The chemical problem at this site, on a PadR family transcriptional regulator from Herbiconiux, is that water-avoiding and charged groups lie side by side. Its helices present aliphatic, aromatic and acidic side chains, while an adjoining loop is rich in arginine. A nanobody must cover the nonpolar surface without burying charges that have no partner.

Target sequence: MEPLQRVTPPTVDVLALLLESAGPAFGLDIMKRSGRPSGTVYPILERLERQGWITSEWEEHTDTQLRRRRLYTFTPEGAAAARALLAAHPRP

Starting nanobody: EVQLLESGGGLVQAGDSLRLSCAASGRTSRTEAMGWFRQAPGKEREFVAAIVWSNGNTYYADSVKGRFTISRDNAKNTVYLQMNSLKPEDTAIYYCAAAFEFDESYYDQEKFYAYWGQGTQVTVSS

Folding the sequences together gives this model.
Amino acid sequence: MEPLQRVTPPTVDVLALLLESAGPAFGLDIMKRSGRPSGTVYPILERLERQGWITSEWEEHTDTQLRRRRLYTFTPEGAAAARALLAAHPRP
Amino acid sequence: EVQLLESGGGLVQAGDSLRLSCAASGRTSRTEAMGWFRQAPGKEREFVAAIVWSNGNTYYADSVKGRFTISRDNAKNTVYLQMNSLKPEDTAIYYCAAAFEFDESYYDQEKFYAYWGQGTQVTVSS
């Protein structure tokens, strides 16, 4: 797992929302709850996955006529780091 | 990261047809929706059409239904917009956009599209 080089308010918001989830979280829910646009939220999620904080997978069960949703889950190391980061960077 | 490149714009007469193309490159495996928006002079950018990558379902703005058709070529990672019966009101810069996920309630909103092309001009003269 790689540490974040910069901690921005949108990144803090995404990490907080992921921690608030009981288990895996849908990317669409994180985006909607953050109040931030897709062009901000999804690159953060992609970066967190590349750096080993989270993993993601397409939702397994779905009607073949419906769109697929993406699920995001903390790695154990990522969850611990996110809790430490949020303690150091309180949300306003 | 996904790069989008539009082509096929131009100057045409009312009643003509035109086909726009949008080639996607980069990490396209994570994008579930692609679409077209347009911006006429002095107006806000508006939704035109969208297609869902995995199932092929299509969605259209009311102003273009029956005249425009969105389609895809999975092998080329390319989306097309076939524009028939063009009107002067269709004059705009047309932008291709891509989204990580599709949502039936938000597919017509810019904020759900993470990647955007540079736009291609379509001018329809009377």

Both chains are numbered sequentially, without an antibody numbering scheme. All structures and binding outcomes here are computed predictions, not measurements. Each mutant is built from, and compared with, the best design so far, called the reference. Substitutions are always in the binder, and they carry forward only when a mutant becomes the reference.

## Mutant 1: position 103

The Asp103Trp variant, modelled with the target, is seemingly a weaker binder. Asp103, in CDR3, forms salt bridges with target Lys32 and Arg67. Tryptophan yields no reliable pose, plausibly because a bulky neutral ring cannot replace that charge pairing.

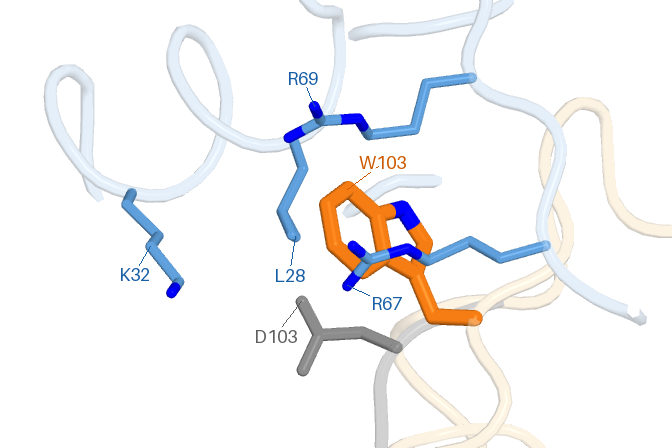
Asp103Trp near target Lys32 and Arg67, with the old side chain gray, the new one orange and target residues blue. Here and below, any dashes link polar atoms that lie close in one sampled model; the discussion ignores those that don't recur across predictions.

## Mutant 2: positions 104 and 112

Predicted affinity with Glu104Gln and Phe112Ile shows no real departure from the reference. In CDR3, Gln104 gives up a salt bridge to target Arg67 but gains packing and a backbone hydrogen bond with target Leu66. Residue 112 trades target Met31 for Leu28. These exchanges may cancel.

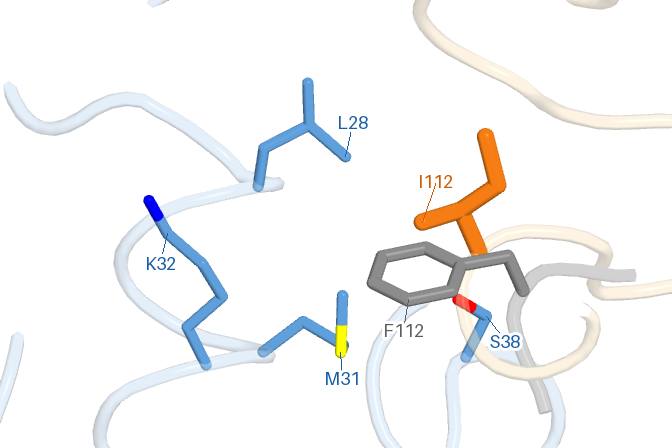
Phe112Ile near target Leu28 and Met31.

## Mutant 3: positions 29, 101 and 104

Relative to the reference, Ser29Leu, Glu101Phe and Glu104Arg weaken the predicted interaction. Ser29, in CDR1, only grazes the target, whereas Glu101, in CDR3, hydrogen-bonds to target Leu28, Tyr42 and Arg70. Arg104 replaces a partner of target Arg67 with a potentially repulsive charge. No dependable pose emerges, and the effects cannot be separated.

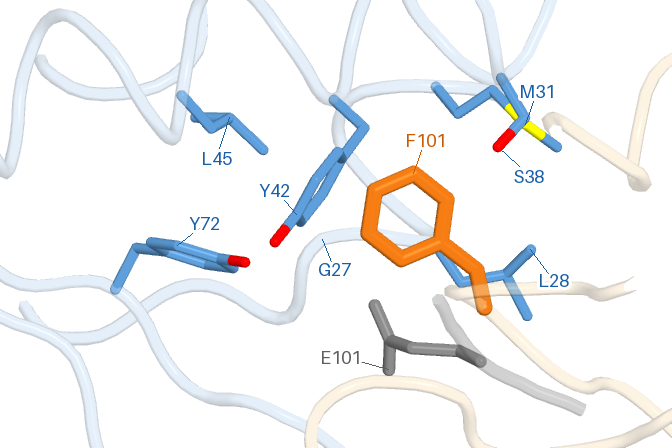
Glu101Phe near target Leu28, Met31 and Tyr42.

## Mutant 4: positions 27, 30 and 55

Arg27Lys, Arg30Lys and Asn55Arg are predicted to be roughly binding-neutral. The CDR1 lysines lose the arginines' salt bridges to target Glu46 and Glu49, and residue 55, in CDR2, moves its hydrogen bond from target Gln65 to His61. Those salt bridges may be worth little, perhaps because target Arg50 and Arg70 put like charges nearby.

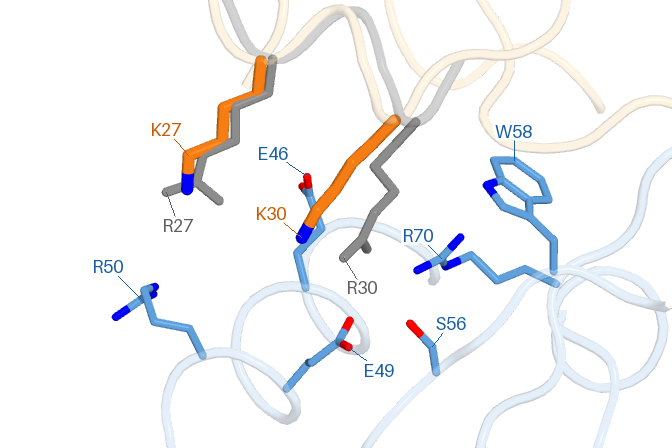
Arg30Lys and Arg27Lys near target Glu46, Glu49, Arg50 and Arg70.

## Mutant 5: positions 30, 101 and 112

Modelled in the complex, the variant with Arg30Tyr, Glu101Phe and Phe112Gln appears to bind more strongly, and it becomes the reference. Phe101 exchanges glutamate's hydrogen bonds for packing against target Gly27, Leu28, Met31, Ser38, Val41, Tyr42 and Leu45, a largely nonpolar pocket that should suit a phenyl ring. Tyr30 replaces a salt bridge with packing and hydrogen bonds around target Glu49 and Arg70. Gln112 leaves target Met31 and bonds through its backbone to Ser38. The three share the credit, though Phe101 alone now seems an unlikely explanation for mutant 3.

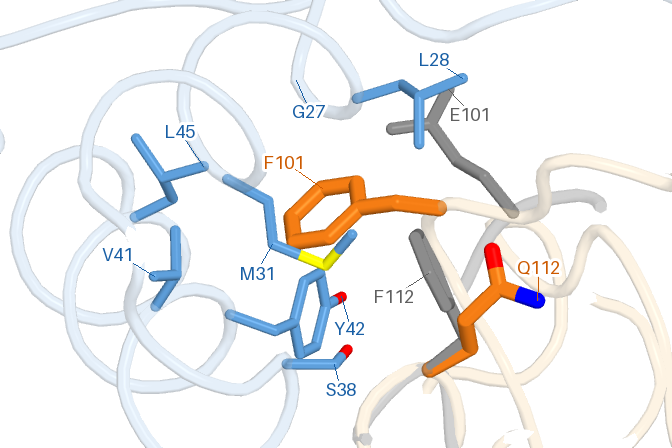
Glu101Phe and Phe112Gln near target Leu28, Met31, Ser38 and Tyr42.

## Mutant 6: positions 55, 100 and 101

With Asn55Tyr, Phe100Tyr and Phe101Tyr, computed affinity declines steeply. Asn55 lies lightly against the target loop, Phe100 rests on target Tyr42, and Phe101 fills the pocket. The mutant has no trustworthy pose. A hydroxyl in the pocket is one possible cause, but it is not isolated here.

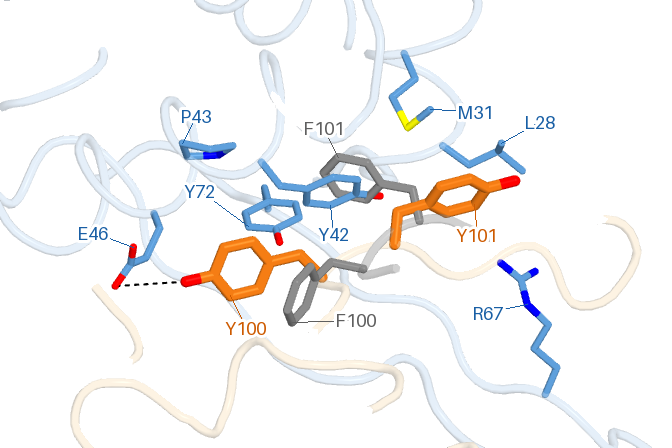
Phe101Tyr and Phe100Tyr near target Leu28, Met31 and Tyr42.

## Mutant 7: position 100

Phe100Met strengthens the predicted interaction and gives the new reference. Methionine packs against target Tyr42 as phenylalanine did, while binder Tyr30 loses its hydrogen bonds. A flexible chain may fit better, but the contacts do not explain the gain.

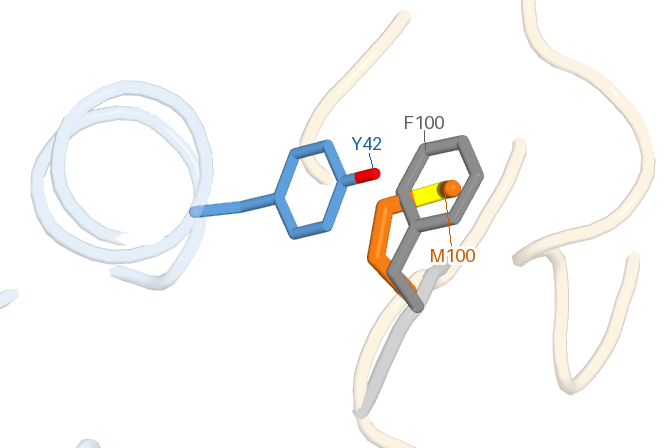
Phe100Met beside target Tyr42.

## Mutant 8: positions 102 and 104

Phe102Gly with Glu104Asp is a large predicted loss for binding. In the reference, the Phe102 backbone hydrogen-bonds to target Arg67, and Glu104 packs against the same arginine. The mutant finds no convincing pose. Glycine may loosen CDR3, though the shorter acid could also contribute.

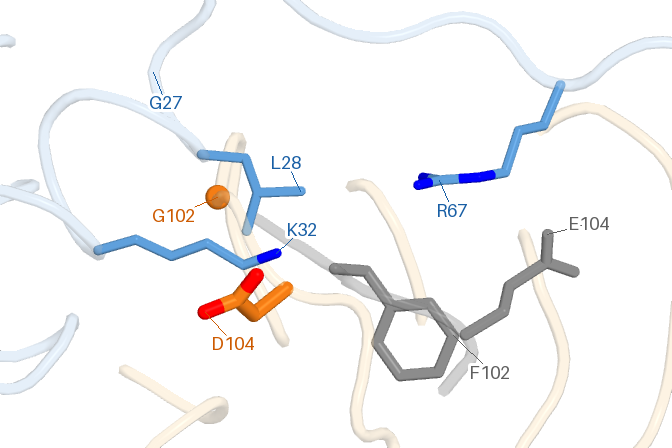
Phe102Gly and Glu104Asp, laid onto the earlier design's pose, near target Lys32 and Arg67.

## Mutant 9: position 102

The modelled Phe102Ser variant looks like a much weaker binder. Serine could in principle make the same backbone bond to target Arg67, yet no reliable pose results. The ring may therefore support the shape of CDR3, and its removal could suffice to explain mutant 8.

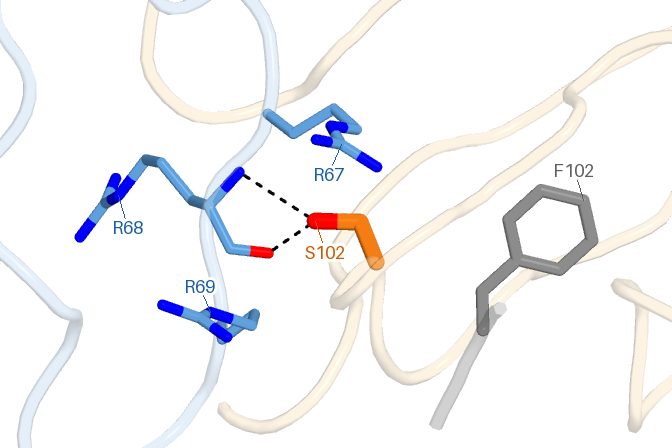
Phe102Ser near target Arg67, Arg68 and Arg69.

## Mutant 10: positions 52, 55 and 115

Predicted affinity falls far below the reference with Val52Ala, Asn55Asp and Tyr115His. In CDR2, Ala52 loses a light touch on target Arg67, while Asp55 drops the hydrogen bond to the target Gln65 backbone and only brushes Arg67. His115 still packs on target Tyr42. Binder Glu32 also loses its Arg67 salt bridge, suggesting a looser hold on the loop.

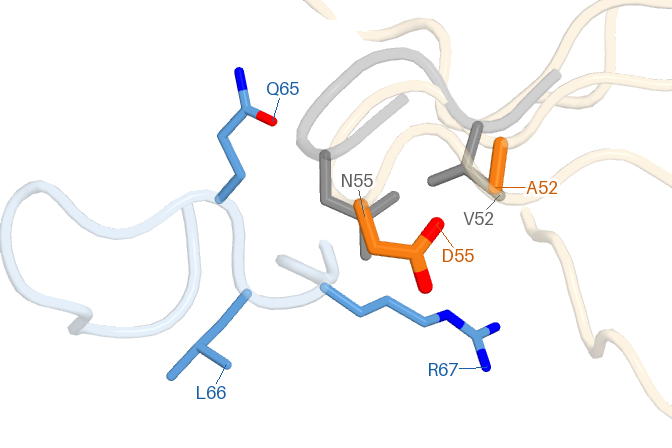
Asn55Asp and Val52Ala near target Gln65, Leu66 and Arg67.

## Mutant 11: positions 29, 52 and 112

Ser29Phe, Val52Pro and Gln112Asn leave the predicted interaction about as strong as the reference's. Phe29 gains packing on target Trp58 and a backbone bond to target Arg68. However, Pro52 leaves target Arg67, other contacts to that arginine lapse, and Asn112 loses the bond to target Ser38. Gains and losses seem to balance.

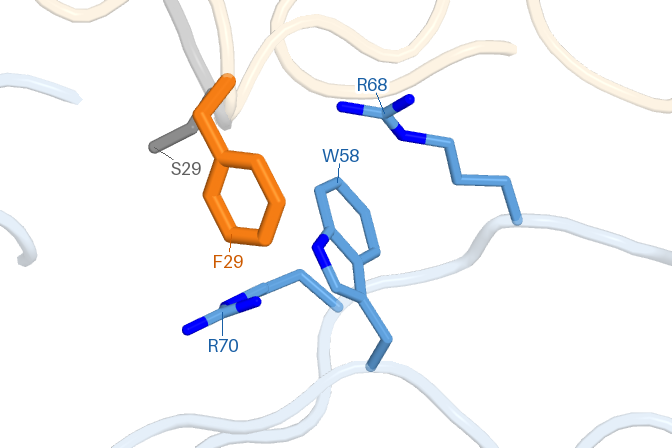
Ser29Phe near target Trp58, Arg68 and Arg70.

## Mutant 12: position 101

Phe101Tyr alone is a major predicted loss for binding. The phenyl ring sits among target Leu28, Met31, Val41 and Leu45, but tyrosine gives no credible pose. The pocket probably accommodates the added hydroxyl poorly, which could also account for mutant 6.

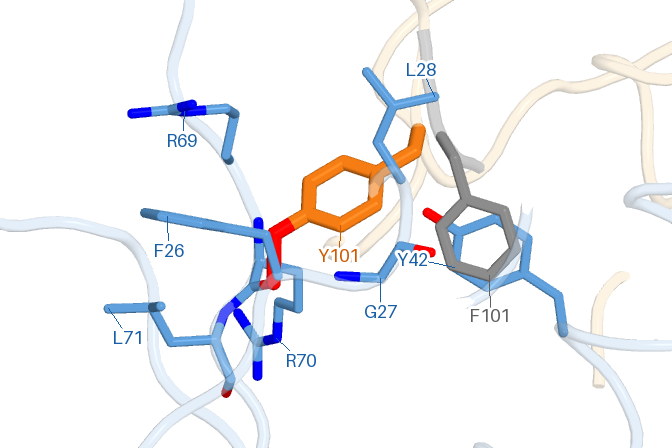
Phe101Tyr near target Gly27, Leu28, Tyr42 and Arg70.

## Mutant 13: positions 52, 104 and 111

The variant with Val52Thr, Glu104Asp and Lys111Gln is modelled as a stronger binder and takes over as the reference. Thr52 packs on target Arg67, which valine only grazed, and Asp104 turns a packing contact with that arginine into a salt bridge. Gln111 keeps the backbone pairing with target Ser38 and adds further hydrogen bonding there. Closer engagement of Arg67 may help, but no substitution is isolated.

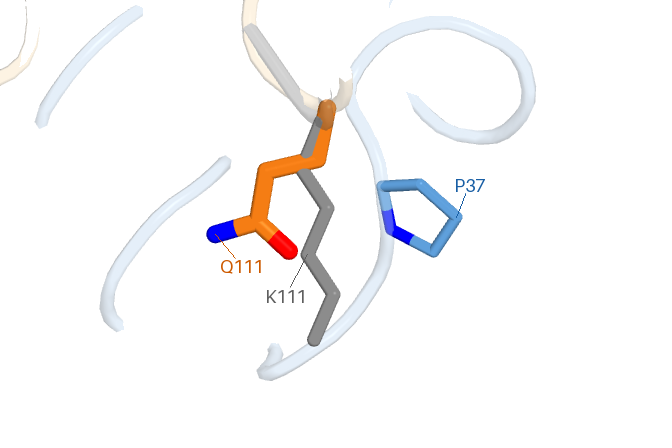
Lys111Gln beside target Pro37.

## Mutant 14: positions 27, 101 and 113

Arg27Lys, Phe101Asn and Tyr113Phe bring a sharp decline in computed affinity, with no dependable pose. Arg27 pairs with target Glu46 in the reference, and Tyr113 only skims target Ser38. Since Lys27 was tolerated in mutant 4, the likeliest cause is a small polar amide replacing the ring in the nonpolar pocket.

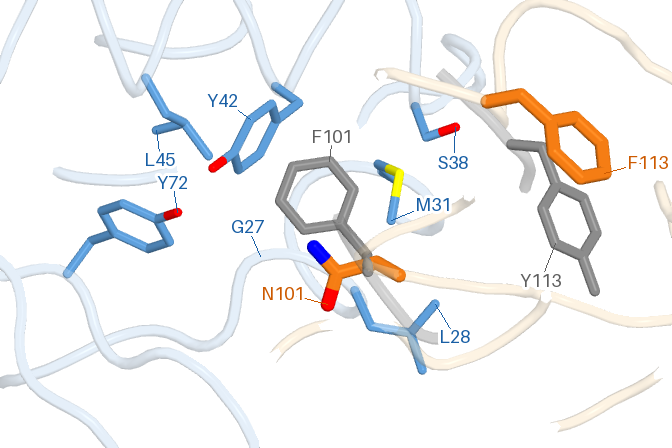
Phe101Asn and Tyr113Phe near target Leu28, Met31, Ser38 and Tyr42.

## Mutant 15: positions 27 and 112

Relative to the reference, Arg27Glu and Gln112Leu make the predicted interaction stronger, and both carry forward. Glu27 abandons the salt bridge to target Glu46 and makes no lasting contact. Leu112 retains the backbone bond to target Ser38, and binder Phe101 now also reaches target Tyr72. The pocket may be better filled, but the contacts do not show which substitution helps.

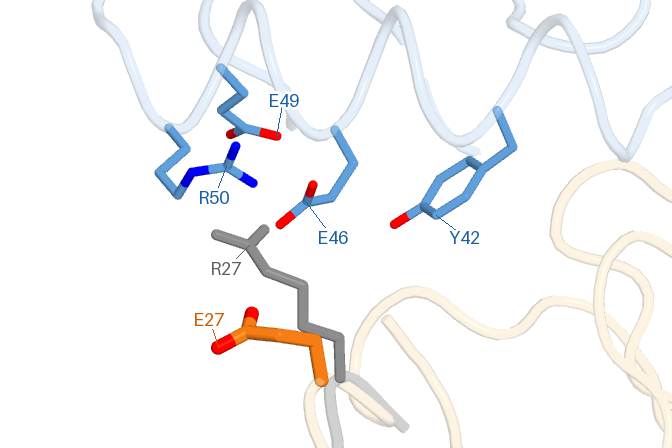
Arg27Glu near target Glu46, Glu49 and Arg50.

## Mutant 16: position 101

Phe101Tyr, made in this reference, is a large predicted loss for binding. Tyrosine hydrogen-bonds to target Tyr72 but loses target Met31, Ser38, Val41 and Leu45, and binder Glu32 releases target Arg69 and Arg70. Satisfying the hydroxyl apparently costs the ring much of its nonpolar packing.

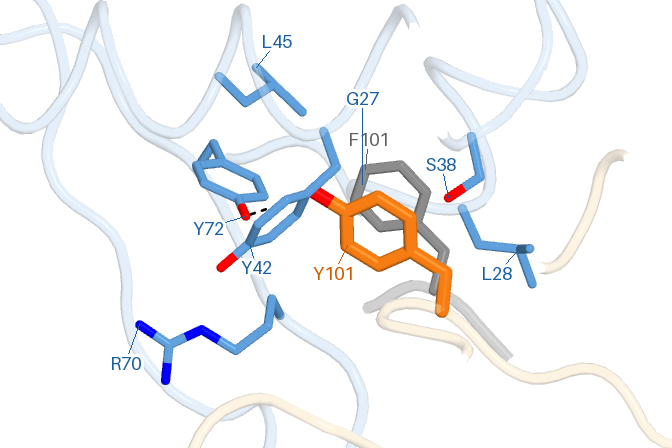
Phe101Tyr near target Leu28, Tyr42, Arg70 and Tyr72.

## Mutant 17: position 32

In the model, the Glu32Ala variant seems a far weaker binder. Glu32, in CDR1, forms a salt bridge with target Arg67, hydrogen-bonds to the target Arg70 backbone and packs on target Trp58 and Arg69. Alanine keeps only Trp58. The pose shifts and CDR2 loses loop contacts, suggesting that the carboxylate anchors this region.

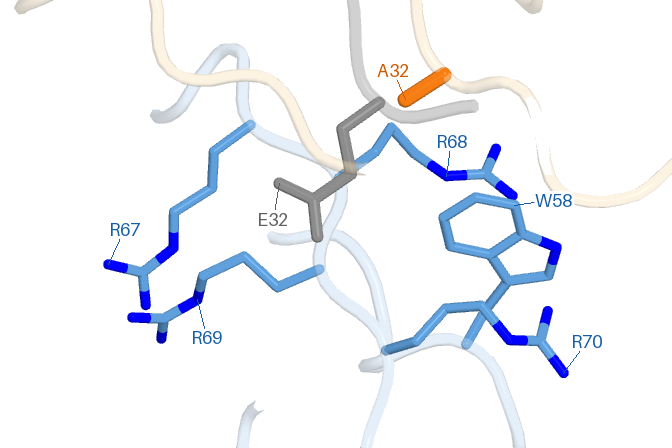
Glu32Ala near target Trp58, Arg67 and Arg70.

## Mutant 18: positions 31, 32 and 102

Predicted affinity drops heavily with Thr31Gly, Glu32Val and Phe102Leu. Gly31 loses a marginal contact with target Trp58, while Val32 keeps that tryptophan but none of glutamate's polar bonds. Leu102 lets go of target Arg67. Given mutants 9 and 17, either of the latter two substitutions could be responsible.

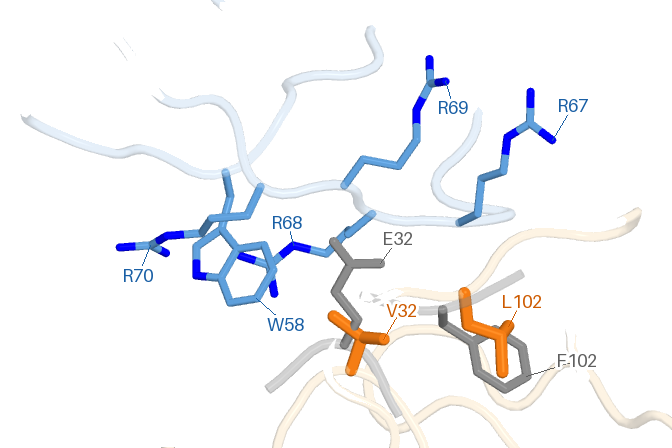
Glu32Val and Phe102Leu near target Trp58, Arg67 and Arg68.

## Mutant 19: positions 32, 111 and 114

Glu32Leu, Gln111Asp and Ala114Ser make the predicted interaction much weaker. Asp111 preserves the contacts with target Pro37 and Ser38, and Ser114 adds a hydrogen bond to Ser38. Leu32, however, retains only target Trp58, and CDR2 again loses contacts with target Arg67 and Arg68. Nonpolar bulk seems unable to replace the acid.

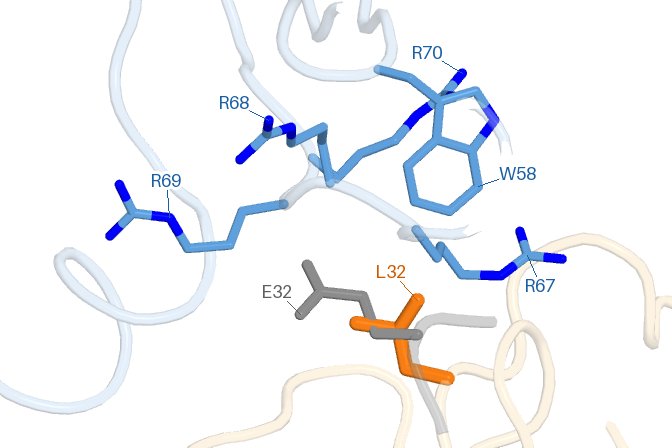
Glu32Leu near target Trp58, Arg67 and Arg70.

## What this target wants

The best design is mutant 15, with a confidently modelled interface and predicted binding far above that of the start. It carries Arg27Glu, Arg30Tyr, Val52Thr, Phe100Met, Glu101Phe, Glu104Asp, Lys111Gln and Phe112Leu.

Final nanobody: EVQLLESGGGLVQAGDSLRLSCAASGETSYTEAMGWFRQAPGKEREFVAAITWSNGNTYYADSVKGRFTISRDNAKNTVYLQMNSLKPEDTAIYYCAAAMFFDDSYYDQEQLYAYWGQGTQVTVSS

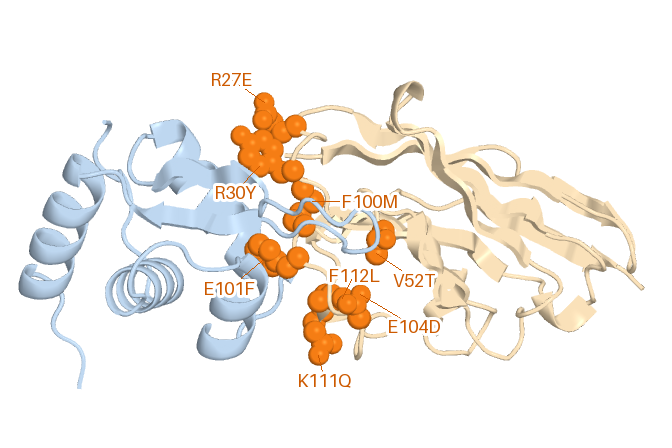
The final complex, with the target pale blue, the binder pale orange and side chains that differ from the start as orange spheres.

On the helices, the predictions favor phenylalanine at binder position 101, in the pocket around target Leu28, Met31, Val41 and Leu45, and methionine at 100 against target Tyr42. Binder residues 111 and 112 hold target Ser38 through their backbones, so their side chains appear less constrained.

At the arginine-rich loop, the predictions favor glutamate at binder position 32 and phenylalanine at 102, both engaging target Arg67. With less direct evidence, they also favor Thr52, Asn55 and Asp104 around that arginine, and Tyr30 against target Arg70. Binder Asp103 supplies a partner for target Lys32.

They disfavor tyrosine or a small polar residue at 101, nonpolar replacements at 32, loss of the ring at 102 and tryptophan at 103. The starting salt bridges to target Glu46 and Glu49 appear dispensable, so the modelled preference is for a well-filled nonpolar pocket, with acids directed at the target's basic loop.